Designing a minibinder against a DUF86 protein

The binder covers a mostly helical surface on a DUF86 domain-containing protein from Methanosarcina acetivorans. Two target helices and the stretch between them present a patch of leucine, valine, alanine and tyrosine side chains, with charged residues alongside.

Target sequence: MRQEVIDKLELLEGYIAVLKDLQQYSFEEIEQNYVLRGAVERYLQISLECMLDIGEIIISMEKIKRPQSYKEIFRTLGENGILPETFARKIEPAVGFRNILVHMYAKVEVDKLYEKLQNGIEDMEDFIEYVARFLAERED

Starting binder, 70 residues: MLSAAEEFEIVERARERFERRFRANGLRDVARLLREAREELKAELGPRHPLIPLAVLVFIEIYEEELRRR

Co-folded model of the target and the binder:
């Protein structure tokens, strides 16, 4: 299970690197190019899913009571010291955004997509750092 | 200016290199290997080529499939 978390953290780093490349496109380029817009949507979706998957693995690994829904995963991590509680509350709304991205018939406004691309990556990097620190502390 | 066939061959060769490298590393170091693949594609296609994020997505899916088989 520990190695499974490490492997997914490496994947998430890979997704973030591509999202950073995508940040170099203007709003207009993303709005006007269906291929670029689809890439932004897909990478945001799989990054958020990866973070949730990591959370579920840690909850199982630490024998914490499994939450009733996806939206409680980050809160559960905060309550159990894996993430700072303030950070966990900050990122909890990302589950709602992931749910919108999964539903292909729900229209995601390009300006909201662009805002998440420009402003959401730092939280993903912080998530990686908190999880890596948690794993390092438990190696003893 | 690259033709579509030339672009496809560049991506296919990058895929083959990526797969060889990650298998040689025991499926470790995927972040570094993805970074290397991205930089190689940027050098060959141009740093803003829209095929790059799509190619890397395919490489990621191949890696994830290999992880599931272990």
């Amino acid at each position: 299970m520990r190695q499974e978390v490490i492997d997914k953290l490496e994947l998430l780093e890979g997704y973030i690197a591509v999202l950073k490349d995508l940040q170099q496109y203007s709003f207009e380029e993303i709005e006007q190019n269906y291929v670029l817009r689809g890439a932004v949507e897909r990478y945001l979706q799989i990054s958020l899913e990866c973070m949730l998957d990591i959370g579920e693995i840690i909850i199982s690994m630490e024998k914490i009571k499994r939450p009733q829904s996806y939206k409680e995963i980050f809160r559960t991590l905060g309550e159990n010291g894996i993430l700072p509680e303030t950070f966990a509350r900050k990122i909890e709304p990302a589950v709602g955004f992931r749910n919108i991205l999964v539903h292909m018939y729900a229209k995601v406004e390009v300006d909201k997509l662009y805002e998440k691309l420009q402003n959401g990556i730092e939280d993903m990097e912080d998530f990686i750092e908190y999880v890596a620190r948690f794993l390092a502390e438990r190696e003893d | 200016m690259l033709s579509a066939a030339e672009e496809f061959e560049i991506v296919e060769r990058a895929r083959e290199r990526f797969e060889r490298r990650f298998r040689a590393n025991g499926l470790r170091d995927v972040a570094r290997l993805l970074r290397e693949a991205r930089e190689e594609l940027k050098a060959e296609l141009g740093p803003r080529h829209p095929l790059i994020p799509l190619a890397v997505l395919v490489f990621i899916e191949i890696y994830e499939e290999e992880l599931r088989r272990r």

The binder's third helix lies along the patch, meeting target Leu11, Tyr15, Val18, Leu22 and Tyr43, among others. Its second helix and the neighbouring loops reach the target's acidic Glu10, Asp21 and Glu29. However plausible they look, all structures and binding effects here are computed, not measured.

The first candidate is Leu57Phe, in the third helix, where leucine rests against target Arg42 and Tyr43. Built from the starting design, the variant is predicted to be the weaker binder. The ring keeps those contacts and the backbone hydrogen bond to Tyr43, and also reaches target Ile46, so the contacts alone do not explain the loss.

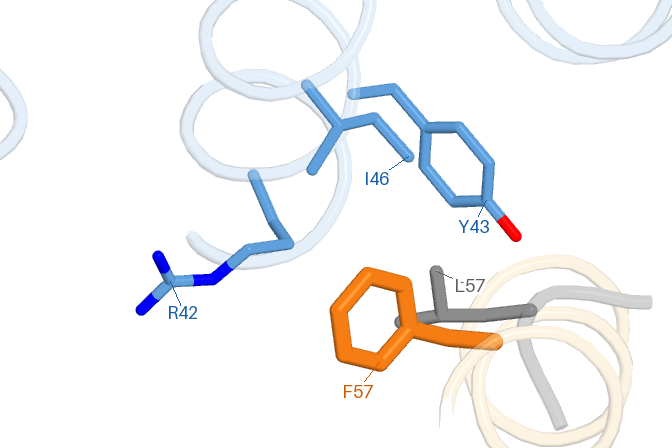
Leu57Phe beside target Arg42, Tyr43 and Ile46, with the old side chain gray, the new one orange and target residues blue. Each close-up shows one of several predicted models, with close polar atoms joined by dashes; a bond that most other predictions lack is treated as absent in the text.

Next is Lys42Tyr/Leu67Met. Binder Lys42, in the second helix, forms a salt bridge with target Asp21, while Leu67, late in the third, grazes target Asp7. The variant's predicted engagement with the target fades. Tyrosine hydrogen-bonds to Asp21, and methionine stays as peripheral as leucine. Giving up the charge pair is a plausible cause, though the edits are not tested separately.

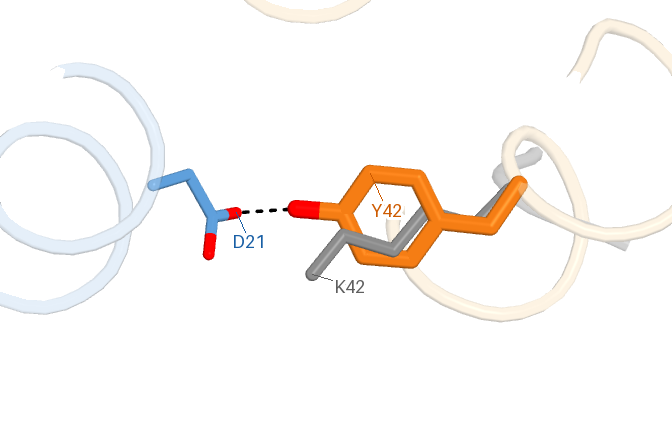
Lys42Tyr beside target Asp21.

Val30Pro/Ala31Glu changes the start of the second helix. Both old residues touch target Glu10, and the valine also makes a backbone hydrogen bond to it and contacts target Leu11. Once these edits are made, the binder is expected to grip far more loosely than the best design so far. No reliable bound arrangement emerges. Proline lacks a backbone NH and glutamate would face another acid, so either could be responsible.

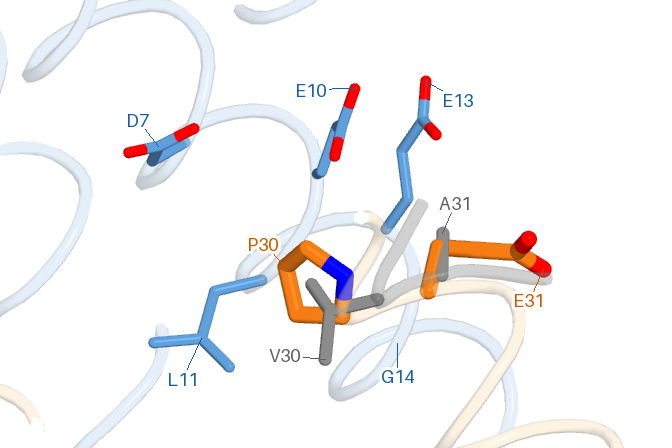
Val30Pro/Ala31Glu with target Asp7, Glu10, Leu11, Glu13 and Gly14.

In Leu34Ile/Arg48Ala, the second-helix leucine only brushes target Gly14. The loop arginine lies against target Tyr25, hydrogen-bonds to the backbone of target Gln24 and pairs with target Glu29. This variant is modelled as the weaker binder. Alanine retains just a backbone hydrogen bond to Tyr25, isoleucine skims target Leu11, and binder Val30 leaves target Glu10. Losing the arginine's interactions probably outweighs the contacts gained by binder Ala31 and Arg38.

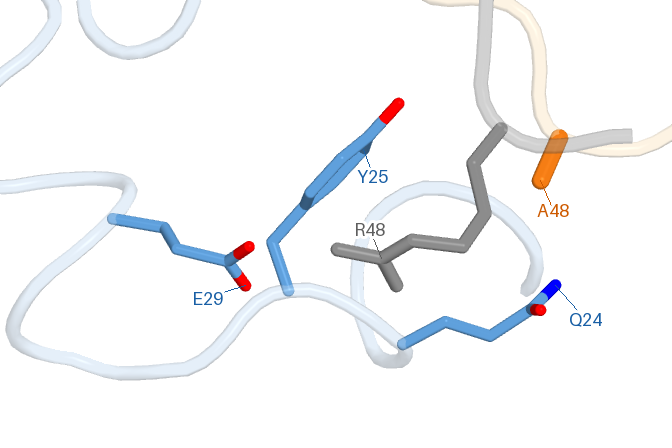
Arg48Ala with target Gln24, Tyr25 and Glu29.

Lys42Asn/Leu54Phe replaces the lysine paired with target Asp21 and a third-helix leucine that sits on target Val35. Predicted engagement fades sharply, and the binder cannot be placed with confidence. A lost salt bridge, crowding by the larger ring, or both could account for it.

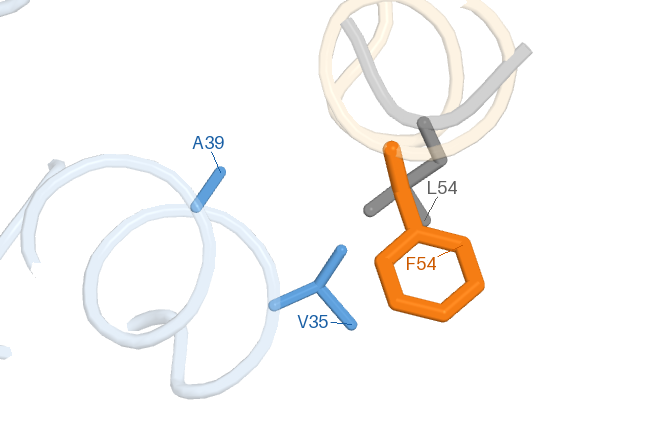
Leu54Phe near target Val35 and Ala39.

Glu64Asn alters a third-helix glutamate that leans on target Leu11 and hydrogen-bonds to target Tyr15. With this edit, the binder is expected to hold more loosely than the best design so far. Asparagine hardly reaches either residue, which suggests it is too short, although binder Ile60 picks up target Tyr43.

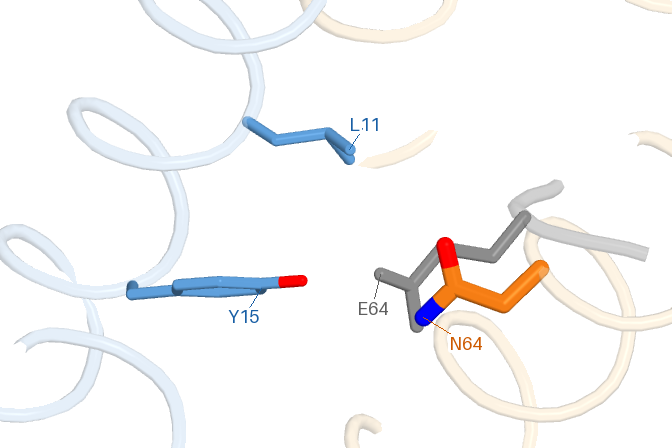
Glu64Asn with target Leu11 and Tyr15.

Arg38Gln falls in the second helix, where arginine contacts target Ala17 and forms a salt bridge with target Asp21. The variant is predicted to be much the weaker binder. There is no trustworthy complex to inspect, but neutral glutamine cannot replace the salt bridge, so this charge pair looks like an anchor.

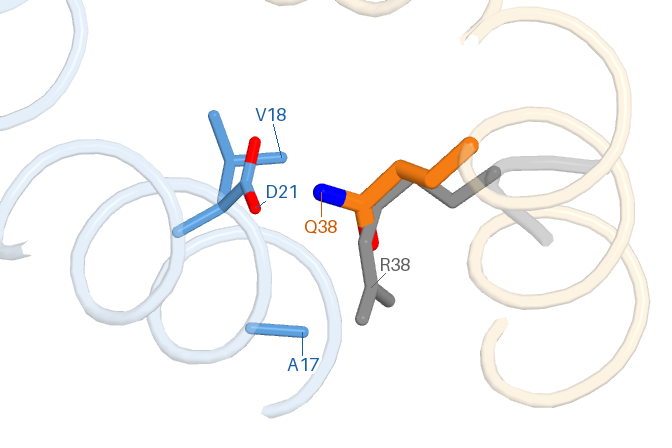
Arg38Gln with target Ala17, Val18 and Asp21.

Arg28Glu reverses the charge of a loop residue lying against target Gln3. In the model, engagement fades. Glutamate finds no lasting partner, and binder Val30 comes off target Leu11. An extra acid may be unwelcome near the target's Asp7 and Glu10.

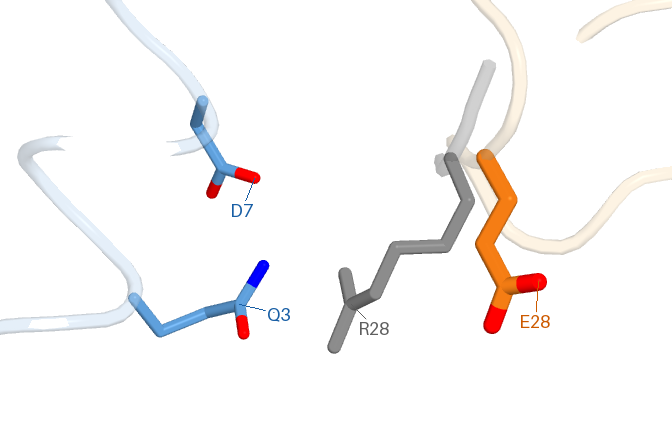
Arg28Glu near target Gln3 and Asp7.

Ile60Val takes one carbon from a third-helix side chain resting on target Tyr15. Once it is made, the predicted grip is looser than that of the best design so far. Valine keeps Tyr15 and adds target Ile46, binder Leu34 settles onto target Gly14 and Tyr15, and binder Glu64 pairs with target Arg42. Meanwhile, binder Val30 loses target Glu10. The binder may seat differently, but these mixed changes give no clear explanation.

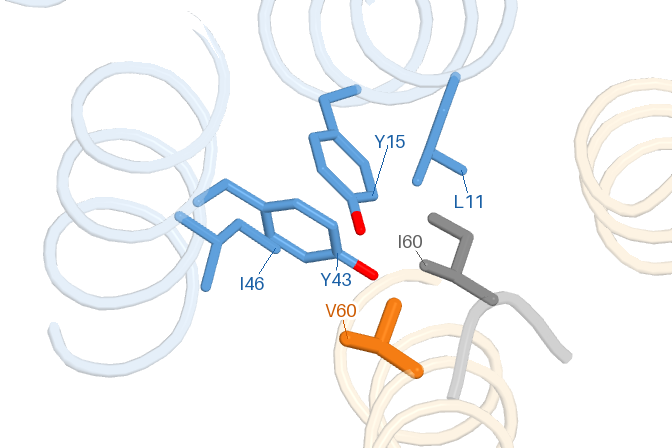
Ile60Val among target Leu11, Tyr15, Tyr43 and Ile46.

Glu64Asp keeps the charge of the glutamate that meets target Leu11 and Tyr15. This variant is computed to be the weaker binder. Aspartate makes no consistent contact, and binder Val30 loses target Glu10, while binder Ile60 gains target Tyr43 and Ile46. Taken with the asparagine result, this suggests that position 64 needs reach and that charge alone is not enough.

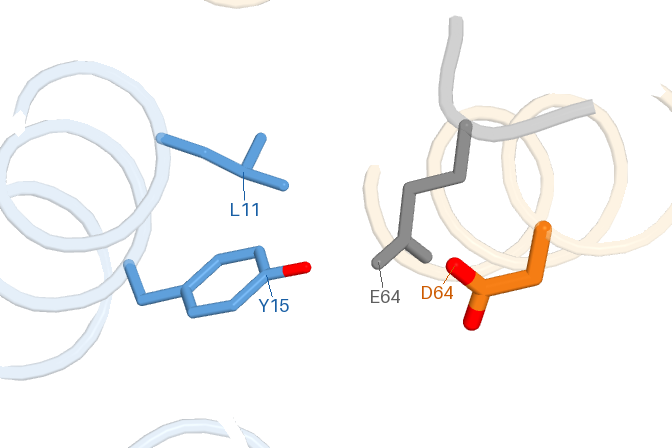
Glu64Asp with target Leu11 and Tyr15.

Val56Ile enlarges a third-helix residue that touches target Val18. Predicted engagement remains about steady, so the starting design stays in place. Isoleucine meets the same valine, and its extra carbon apparently adds little.

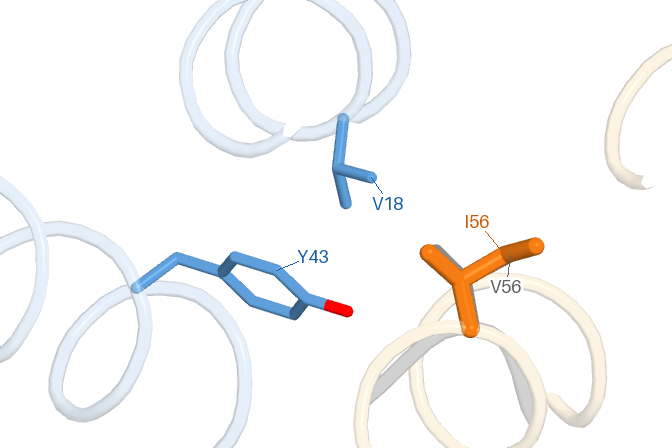
Val56Ile with target Val18 and Tyr43.

Pro53Phe/Leu67Arg edits both ends of the third helix. The proline contacts target Leu22 and Ala39 and makes a backbone hydrogen bond to target Tyr43, while the leucine grazes target Asp7. With both edits made, the binder is expected to grip more tightly, and this becomes the best design so far. Phenylalanine keeps the proline's contacts and spreads across target Val18, Asp21, Tyr25, Leu36 and Tyr43. Arg67 lands near the like-charged target Lys8, and the binder's hydrogen bonds to target Glu10 and Gln24 disappear. Filling a largely hydrophobic pocket is the likelier source of the gain, though neither edit is tested alone. Both are carried forward.

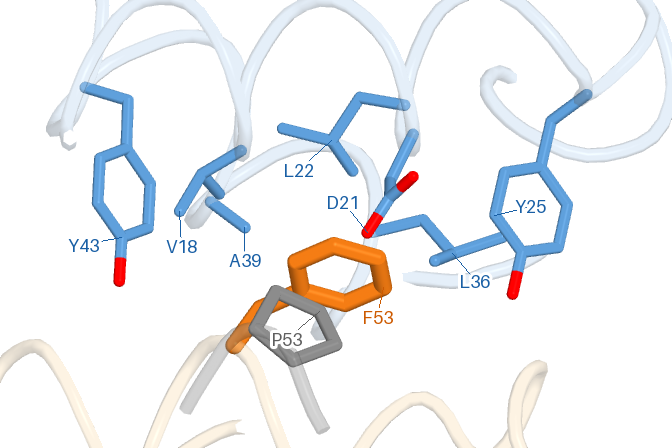
Pro53Phe among target Val18, Asp21, Leu22, Tyr25, Leu36, Ala39 and Tyr43.

Leu51Glu/Phe53Glu replaces that new ring and a nearby leucine with no regular target contact. Built from the new best design, the variant is predicted to be the far weaker binder, with no dependable placement on the target. Burying a carboxylate in a greasy pocket beside target Asp21 would probably be costly, and the edit at 51 may contribute too.

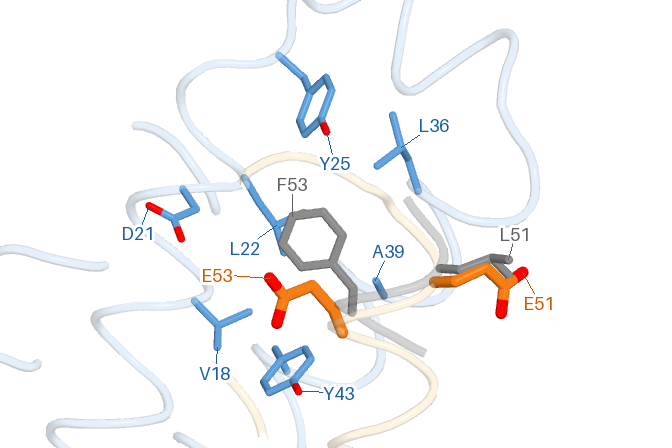
Leu51Glu/Phe53Glu with target residues including Val18, Asp21, Leu22 and Tyr43.

Lys42Asn/Leu51Ser changes the lysine paired with target Asp21 and the same noncontacting leucine. Modelled engagement fades. Neither new residue holds onto the target, and binder Arg48 gives up its salt bridge with target Glu29 while moving against target Asp21 and Gln24. Every candidate that replaces Lys42 fares worse, which points to its charge, although each carries a second edit.

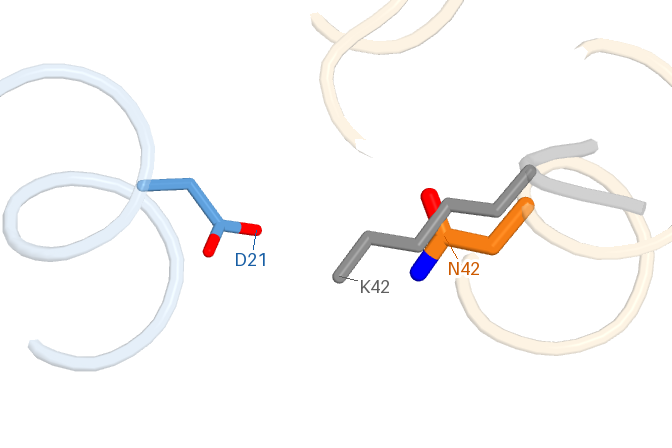
Lys42Asn beside target Asp21.

Arg48Asn changes only the loop arginine that lies on target Tyr25 and pairs with target Glu29. Once it is made, the binder is expected to grip more loosely than the best design so far. As with alanine, only the backbone hydrogen bond to Tyr25 survives, suggesting that the long, positive side chain is useful here.

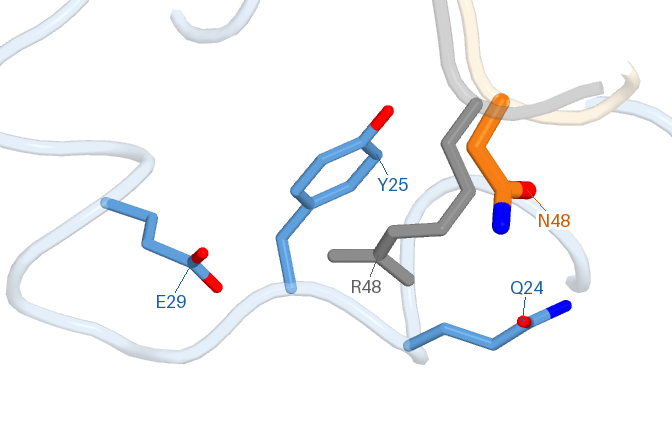
Arg48Asn with target Gln24, Tyr25 and Glu29.

His49Tyr edits the next loop residue, which has only a glancing contact with target Tyr25. The variant is predicted to be the weaker binder. Tyrosine is just as marginal, and binder Arg38 loses its contact with target Ala17. The local contacts offer no clear reason.

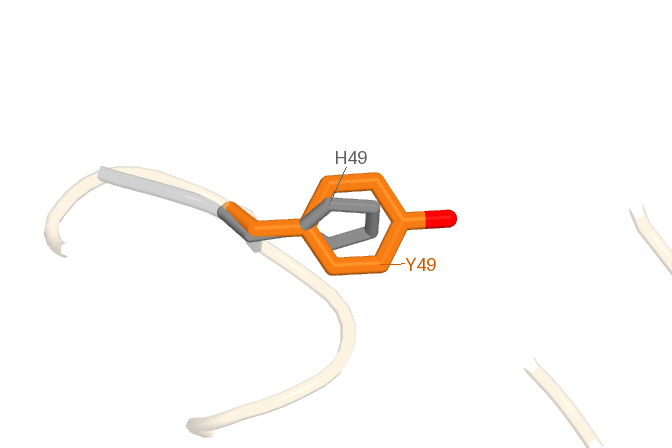
His49Tyr, with no target residue close enough to be drawn.

Ala31Pro/Phe53Val replaces the alanine now touching target Glu10 and Leu11, along with the ring in the pocket around target Leu22 and Tyr43. Predicted engagement falls away steeply, leaving no convincing bound structure. Valine is probably too small for the pocket, and proline may disturb the second helix, but their shares cannot be separated.

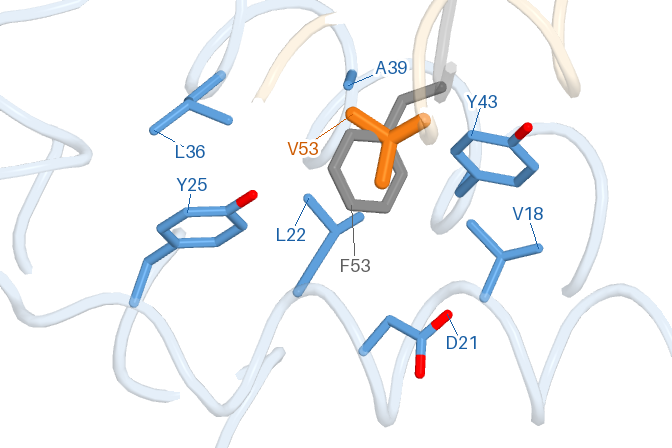
Phe53Val with target residues including Val18, Leu22, Tyr25 and Tyr43.

Val56His changes a valine that, in the current design, just brushes target Tyr43. With this edit, the binder is expected to grip more tightly than the best design so far, and the edit is kept. Histidine hydrogen-bonds to Tyr43, and binder Tyr63 regains contact with target Leu11. The likely advantage is a polar partner for the tyrosine, which neither valine nor isoleucine can supply.

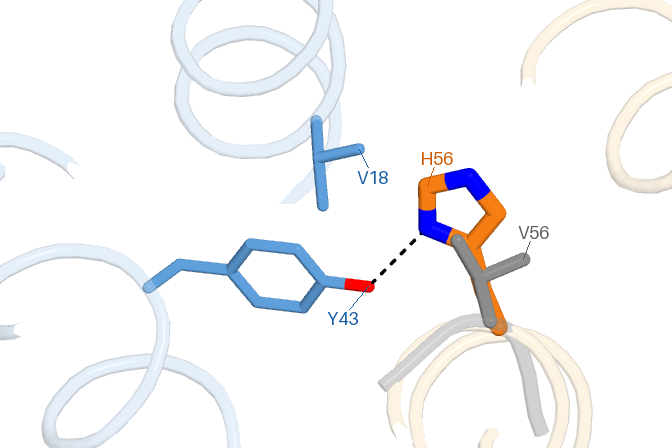
Val56His with target Val18 and Tyr43.

The best design overall is Pro53Phe/Val56His/Leu67Arg. It is predicted to bind far better than the starting design, and its interface is modelled with confidence.

Final sequence: MLSAAEEFEIVERARERFERRFRANGLRDVARLLREAREELKAELGPRHPLIFLAHLVFIEIYEEERRRR

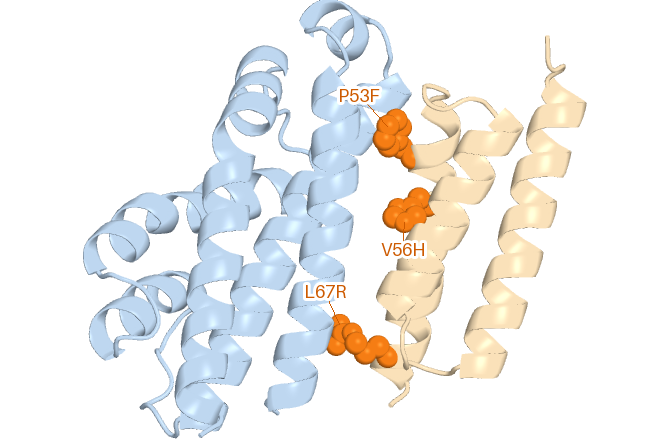
The whole final complex, with the target pale blue, the binder pale orange and the side chains that differ from the start as orange spheres.

For this target, the predictions favor a large aromatic side chain at binder position 53, in the pocket lined by target Val18, Leu22, Tyr25, Leu36, Ala39 and Tyr43, and a histidine at binder position 56 to hydrogen-bond with that last tyrosine. Binder Ala31, Pro50, Leu54, Leu57, Ile60 and Tyr63 supply the surrounding packing, with leucine preferred over phenylalanine at 57 and isoleucine over valine at 60. They also favor long, positive side chains facing the acids: binder Arg38 and Lys42 at target Asp21, and binder Arg48 at target Glu29. Binder Arg67 is carried along with no evidence that it helps.

The predictions argue against removing those salt bridges, shortening binder Glu64 or making position 28 acidic, even though the last two positions make no firm contact in the final model. On the less certain evidence of paired edits, they also discourage a small or acidic residue at 53, a bulky ring at 54, and proline or an added acid at the start of the second helix.